# A nanobody against a helical face of ribosomal protein bS20

A helical surface that mixes arginines, small polar groups and exposed hydrocarbon poses a chemical problem: a binder must cover it while compensating the polar groups for the water they lose. Here that surface belonged to small ribosomal subunit protein bS20 from Nitrospirota, and the binder was a nanobody.

Target sequence: MPVVHKSTIRRARQSVKRHDRNRATLGALKSLVKKVQAAVAEKKIEDATVSLRQATSALGKAVTKGVMKPNTASRRIARLTLHVNSLSASRS

Starting nanobody: EVQLVESGGGLVQPGRSLTLSCAASGFSSPIKNGGWYRQAPGKQRELVAAIVDDETDYADSVKGRFTISRDNAKNSIYLQMNSLRPEDTALYYCAAAEPGSIQAYWGQGTQVTVSS

Predicted complex (target, then binder):
């Protein structure tokens, strides 16, 4: 009978826990990104600004959790910001 | 202080080309993320082209005709506009976004008019 190493069992348990956390994080990100996109499409500048802040925070957390690479999160934040900026009426 | 200054606009005939420039100053590092927007009279401002690091994106109406680029040494973003059409007539704005932040900076705009 083969003997299963405790390190193998522990790694399997850690992998399942990490996958569950990653799925929840990615799902929350997807929902927030959709809120930003919807607010931009509906021309709701205040909603888009609030949703952008929420999405930016969630992307930063995804990086901290190891779910997303820093450069990927930075690119997504910049892209969302540029799209929300199409709603801005402020001069510069 | 941070400033963005657009230049290169003007009056041109249909089918001609223009290059818009956006020079950034006052930033602590060269800008990596920016875009060009345009607003025609009576219309909402639209994103025409974006550059995020090395990735570019374009509005469908300008794909194949417009090219966005960045020169890190000059801290500038450019918009090459080829095969210009009367519907490209608008006030063109440059914007820059800080990495990892929602803070954006804007220029005052440069007018592009495409007419016979």
């Amino acid at each position: 009978m083969p003997v299963v190493h405790k390190s193998t069992i522990r790694r399997a348990r850690q992998s399942v826990k990490r996958h569950d956390r990653n799925r929840a994080t990615l799902g929350a990100l997807k929902s927030l990104v959709k809120k930003v996109q919807a607010a931009v499409a509906e021309k709701k500048i205040e909603d888009a600004t609030v949703s952008l802040r929420q999405a930016t925070s969630a992307l930063g957390k995804a990086v901290t959790k190891g779910v997303m690479k820093p450069n990927t999160a930075s690119r997504r934040i910049a892209r969302l910001t540029l799209h929300v900026n199409s709603l801005s009426a402020s001069r510069s | 202080e941070v400033q963005l200054v657009e230049s290169g606009g003007g009056l041109v005939q249909p089918g001609r080309s223009l290059t818009l420039s956006c020079a950034a100053s006052g930033f602590s590092s060269p800008i990596k993320n920016g875009g060009w927007y345009r607003q025609a009279p009576g219309k909402q401002r639209e994103l025409v082209a974006a550059i995020v690091d090395d990735e570019t994106d374009y509005a469908d109406s300008v794909k194949g005709r417009f090219t966005i680029s960045r020169d890190n040494a000059k801290n500038s973003i450019y918009l090459q506009m080829n095969s210009l059409r009367p519907e490209d007539t608008a006030l063109y704005y440059c914007a820059a976004a800080e990495p990892g932040s929602i803070q954006a900076y804007w220029g005052q705009g440069t007018q592009v008019t495409v007419s016979s």

All structures and binding effects described here were computed, not measured. Numbering runs sequentially along each chain, without an antibody scheme. Each mutant was compared with the parent sequence, meaning the best design up to that point.

## CDR3 and CDR2 along the target helix

The first mutation, p.Gln103His, replaced a CDR3 glutamine that had no lasting contact with the target. Taken alone, it was predicted to tighten binding, and it was carried forward. His103 made no lasting contact either. Elsewhere, binder Tyr93 settled against target Arg91, and binder Asp57 lost its salt bridge to target Arg79. These shifts did not clearly explain the gain.

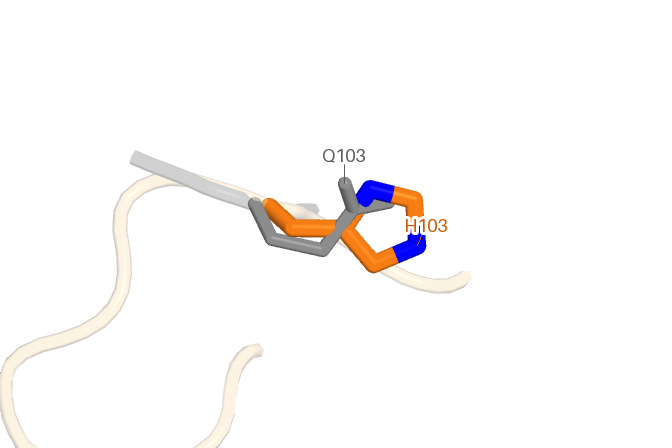
The p.Gln103His site, with the old side chain gray and the new one orange; target residues, otherwise blue, are too distant to be drawn. Each close-up shows one of several predicted models, with close polar atoms joined by dashes; a bond that most other predictions lack is treated as absent in the text.

In CDR2, p.Asp57Glu lengthened an aspartate that now only grazed target Arg79 and His83. The computed outcome was positive for binding, and the mutation was kept. Glu57 lay against target His83 and hydrogen-bonded to it, probably because the extra methylene brought the carboxylate within reach.

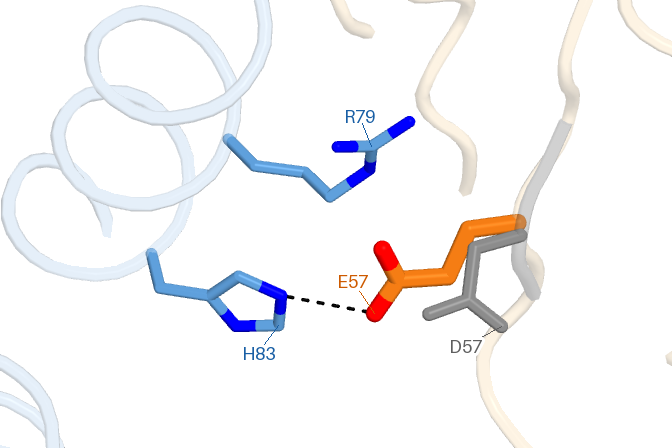
Mutation p.Asp57Glu beside target Arg79 and His83.

Back in CDR3, p.Ala104Leu replaced an alanine that just brushed target Asn85. Predicted binding improved greatly, and leucine joined the parent sequence. It nestled against target Thr81, Leu82 and Asn85, while the backbone of binder Gly100 gained a hydrogen bond to target Ser74. The branched hydrocarbon likely covered helix surface that a methyl group had left exposed.

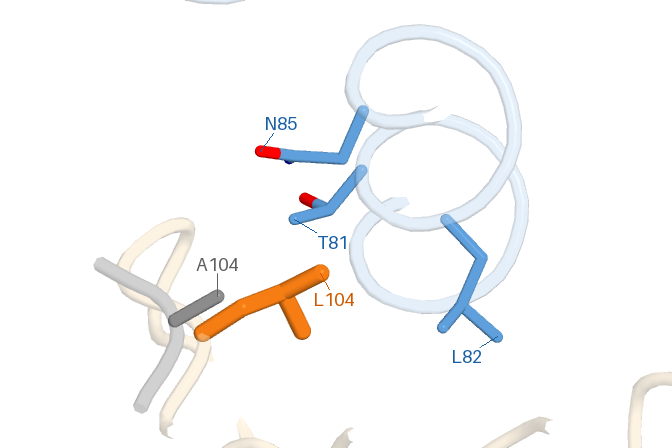
Mutation p.Ala104Leu with target Thr81, Leu82 and Asn85.

The next mutant combined p.Ser28Pro, at a CDR1 serine without steady target contact, and p.Val52Ile, at a CDR2 valine resting on target Arg75, Ala78 and Arg79. This variant was modelled to bind more tightly, and both mutations were retained. Pro28 made no steady contact, and Ile52 kept valine's partners. New packing appeared between binder Glu57, Ala97 and Trp106 and target Arg79, Ala78 and Arg91, respectively. The nanobody may have seated more snugly, but neither mutation could be credited alone.

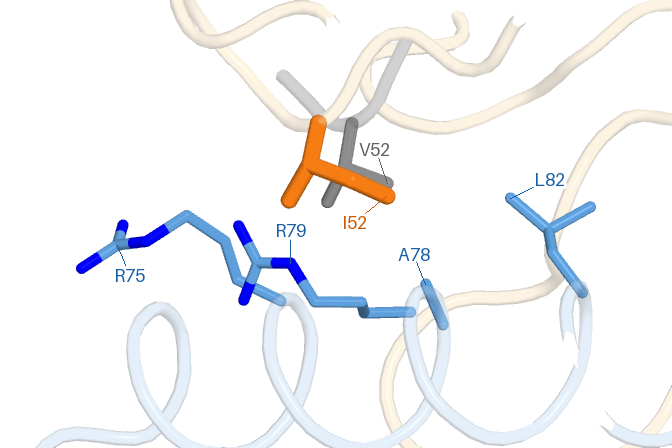
Mutation p.Val52Ile among target Arg75, Ala78, Arg79 and Leu82.

## Around target Thr81 and Leu82

In CDR3, p.Ser101Arg replaced a serine that skimmed target Ile77 and Thr81, while p.Leu104Gln replaced the leucine covering target Thr81, Leu82 and Asn85. Taken together, they were predicted to loosen binding and were discarded. Arg101 still only skimmed its neighbors. Gln104 kept leucine's partners and added hydrogen bonds to target Asn85 and the Leu82 backbone. Those bonds may not have repaid the cost of stripping water from an amide, although the arginine could also have been responsible.

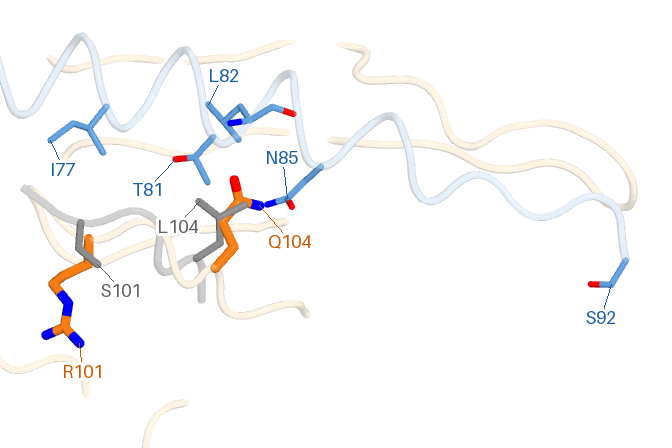
Mutations p.Ser101Arg and p.Leu104Gln near target Ile77, Thr81, Leu82 and Asn85.

On its own, p.Leu104His put an imidazole where leucine met those same three target residues. The computed outcome was negative, so leucine stayed. His104 touched target Thr81 and Leu82 but lost Asn85, suggesting that a flat, polar ring fitted this patch less well.

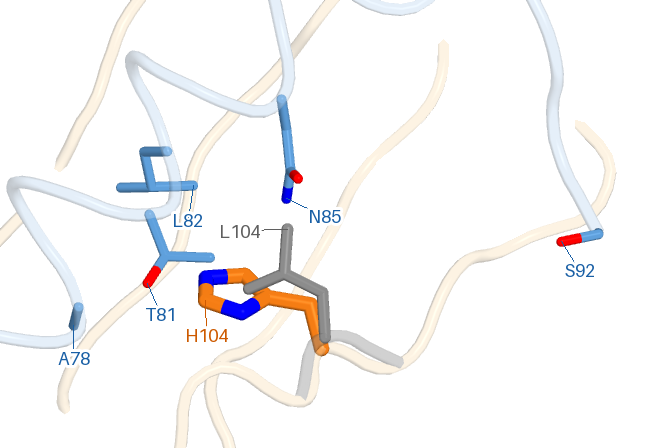
Mutation p.Leu104His with target Ala78, Thr81, Leu82 and Asn85.

In CDR1, p.Gly34Tyr replaced a glycine in marginal contact with target Leu82. Predicted binding held steady, and the parent sequence was unchanged. Despite its bulk, tyrosine made only the same marginal contact and apparently added no useful surface.

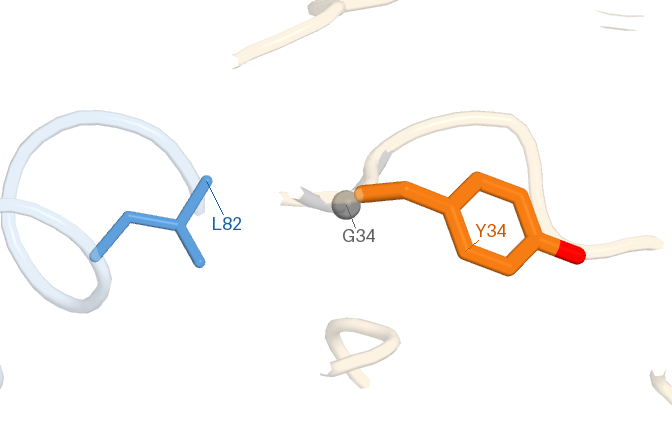
Mutation p.Gly34Tyr beside target Leu82.

## The loops around target Ser74 and Ala78

Another CDR3 mutant paired p.Ala97Met, at an alanine against target Ala78, with p.Ile102Leu, at an isoleucine against target Leu52 and Thr56. It was modelled to bind less tightly and was dropped. Met97 reached target Ala78 and Thr81, whereas Leu102 left its former partners for target Ile77. Binder Ile52 gained target Leu82, but binder Gly100 lost its bond to target Ser74. The loop had probably shifted, through either mutation or both.

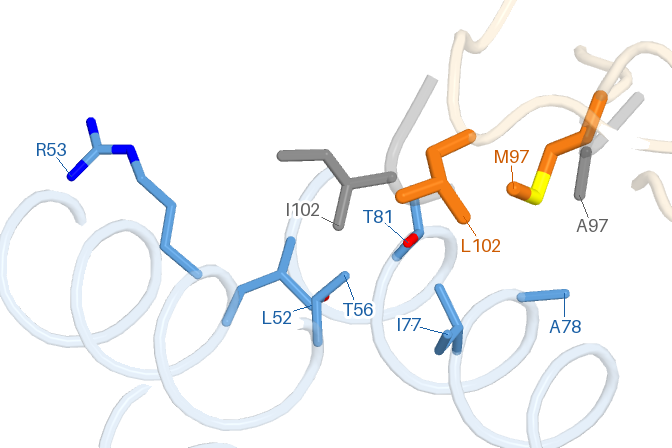
Mutations p.Ala97Met and p.Ile102Leu with target Leu52, Thr56, Ile77, Ala78 and Thr81.

The CDR1 mutation p.Asn33Tyr replaced an asparagine resting on target Ala78. Taken alone, it was expected to bind about as tightly as the parent sequence, and it was not kept. Tyr33 spread across target Ser74, Arg75 and Ala78. However, binder Arg45 lost a hydrogen bond to the target Ser90 backbone, and binder Leu47 and Ile52 lost target His83 and Ala78, respectively. Gains and losses may have cancelled.

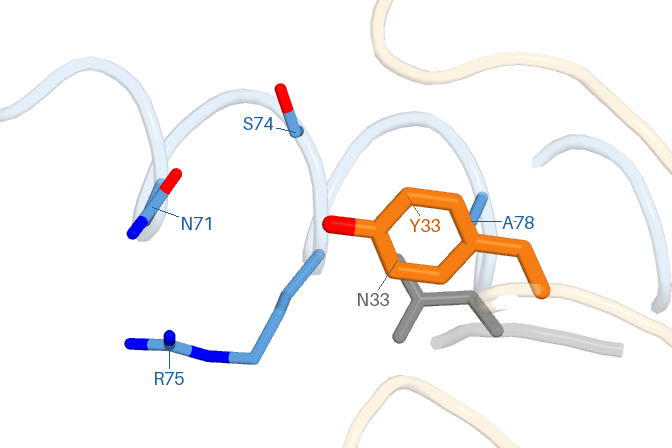
Mutation p.Asn33Tyr near target Asn71, Ser74, Arg75 and Ala78.

Next, p.Gly100Asp altered the glycine whose backbone bonded to target Ser74, and p.Leu104Trp replaced the leucine on target Thr81, Leu82 and Asn85. The computed outcome was negative, and neither was retained. Asp100 only grazed target Ser74 and Ile77, with binder Pro99 and Ser101 bonding to Ser74 instead. Trp104 exchanged target Asn85 for Ala78, which binder Ile52 and Ala97 lost. Binder Glu57 also lost its packing against target Arg79, while Ile52 gained target Leu82. The indole may have crowded its neighbors, but its effect could not be separated from the aspartate's.

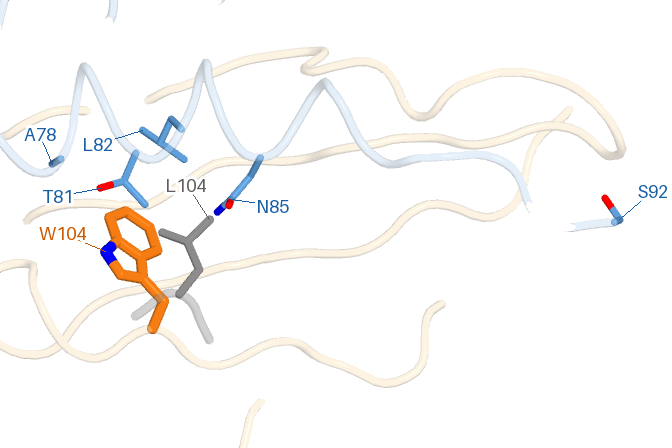
Mutation p.Leu104Trp with target Ala78, Thr81, Leu82 and Asn85.

## Along the CDR3 loop

With p.Ile102Thr, a smaller, polar residue replaced the isoleucine lying on target Leu52 and Thr56. Predicted binding held steady, and isoleucine stayed. Thr102 kept both partners, although binder Arg45 and Trp106 lost contacts with the target's tail. Threonine shares isoleucine's beta branching, which may explain why it preserved contacts that the leucine-bearing double mutant had lost.

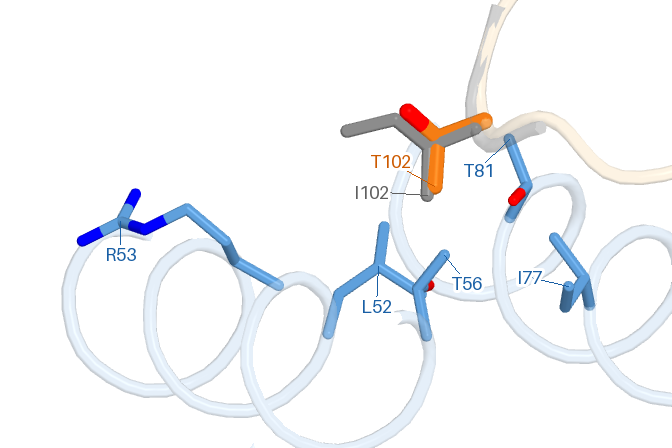
Mutation p.Ile102Thr near target Leu52, Arg53 and Thr56.

The mutation p.Gly100Ser added a small side chain to the glycine bonded to target Ser74. This variant was modelled to bind about as tightly as the parent sequence and was set aside. The hydrogen bond survived, presumably because it used the backbone and serine fitted without disturbing it.

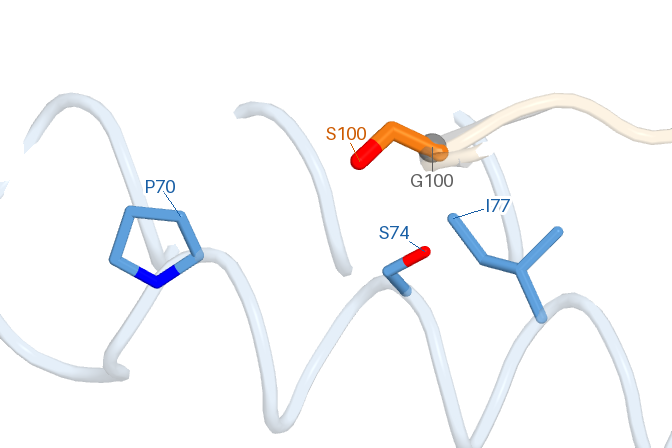
Mutation p.Gly100Ser with target Pro70, Ser74 and Ile77.

With p.Leu104Tyr, a phenol replaced the leucine on target Thr81, Leu82 and Asn85. Taken alone, it was predicted to weaken binding greatly, and it was rejected. Tyr104 hydrogen-bonded to the target Ala78 backbone and kept Thr81 and Leu82, but lost Asn85. Although binder Ile52 gained target Leu82, binder Ala97, Gly100 and Ile102 lost their contacts with target Ala78, Ser74 and Leu52, respectively. Accommodating the long, rigid ring likely displaced much of CDR3.

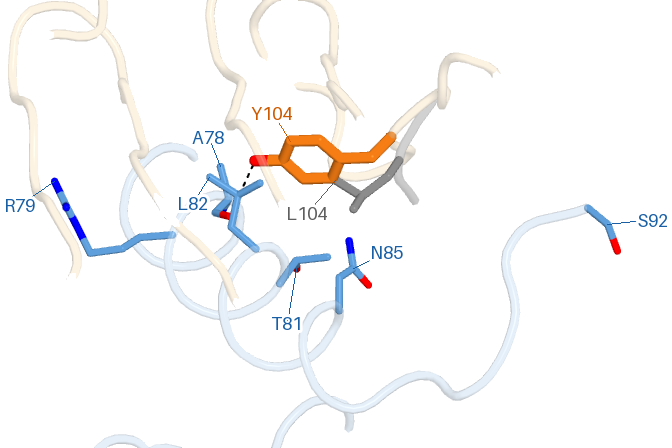
Mutation p.Leu104Tyr among target Ala78, Thr81, Leu82 and Asn85.

## From target Ser74 to Arg79

In CDR2, p.Ile52Tyr enlarged the residue covering target Arg75, Ala78 and Arg79. The computed outcome was flat, and isoleucine remained. Tyr52 kept those partners and added target Leu82. Binder Glu57 shifted its packing from target Arg79 to His83, which binder Leu47 lost. The ring seemed to redistribute contacts without net benefit.

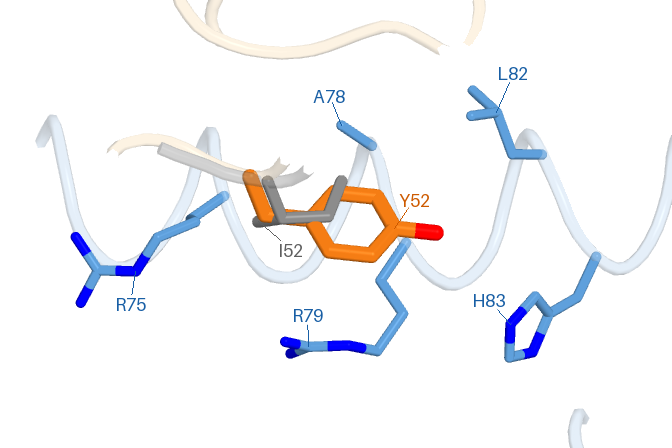
Mutation p.Ile52Tyr with target Arg75, Ala78, Arg79, Leu82 and His83.

In CDR3, p.Pro99Ile replaced a proline that scarcely reached target Ser74. Predicted binding held steady, and the mutation was not adopted. Isoleucine made the same faint contact, suggesting that this side chain mattered little to the interface.

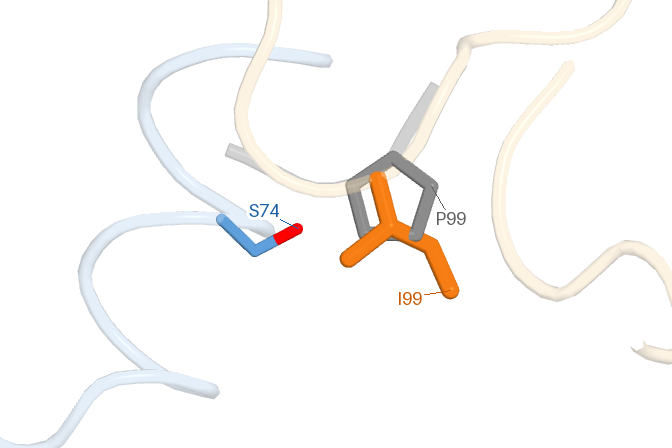
Mutation p.Pro99Ile beside target Ser74.

The CDR2 mutation p.Glu55Trp replaced a glutamate salt-bridged to target Arg79. The variant was modelled to bind about as tightly as the parent sequence and was not kept. Trp55 merely brushed Arg79, and binder Trp106 lost target Arg91. The bridge appeared dispensable, perhaps because binder Glu57 offered another carboxylate nearby.

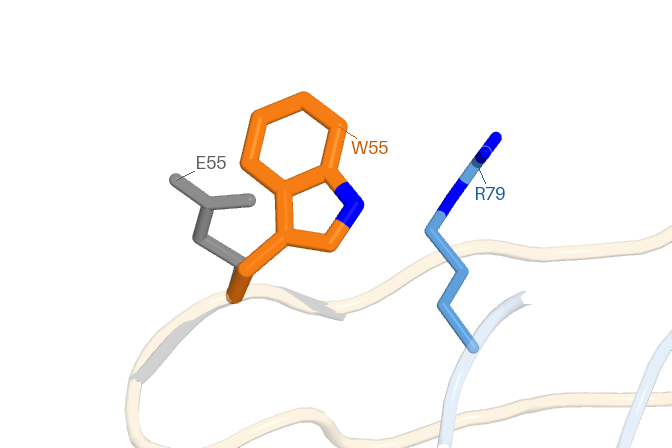
Mutation p.Glu55Trp beside target Arg79.

## The whole interface

The best design carried p.Ser28Pro, p.Val52Ile, p.Asp57Glu, p.Gln103His and p.Ala104Leu. It was predicted to bind far better than the starting nanobody, with a confidently modelled interface.

Final nanobody: EVQLVESGGGLVQPGRSLTLSCAASGFPSPIKNGGWYRQAPGKQRELVAAIIDDETEYADSVKGRFTISRDNAKNSIYLQMNSLRPEDTALYYCAAAEPGSIHLYWGQGTQVTVSS

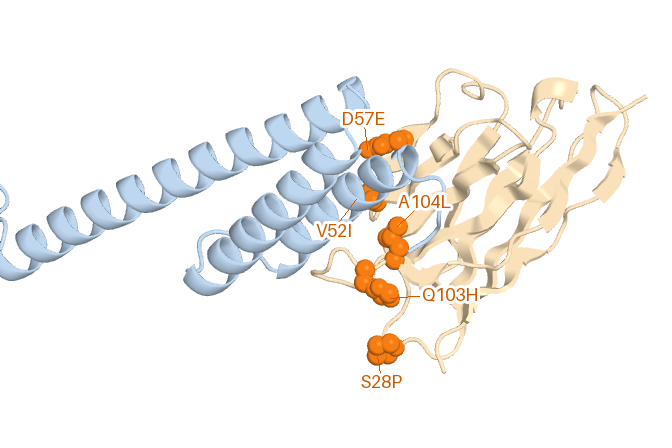
The final complex, with the target pale blue, the binder pale orange and the mutated side chains as orange spheres.

Above all, the predictions favored a medium-sized aliphatic side chain, leucine, at binder position 104, against target Thr81, Leu82 and Asn85. They also favored an acid long enough to reach target His83 from position 57. Histidine at 103 helped for unclear reasons, and Ile52 and Pro28 were supported only as a pair.

The favored arrangement kept a small residue at binder position 100, bonded through its backbone to target Ser74, and a beta-branched one at 102, against target Leu52 and Thr56. Binder framework residues Tyr37, Arg45, Leu47, Tyr93 and Trp106 contacted the helix end and tail but were never varied.

Extra bulk at binder positions 33, 34, 55 and 99, or a ring at 52, brought no predicted gain. The predictions argued against rings at 104 and, less certainly, against an amide there or paired changes that shifted CDR3. On this helix, they favored a well-fitting hydrocarbon at 104 over additional hydrogen bonds.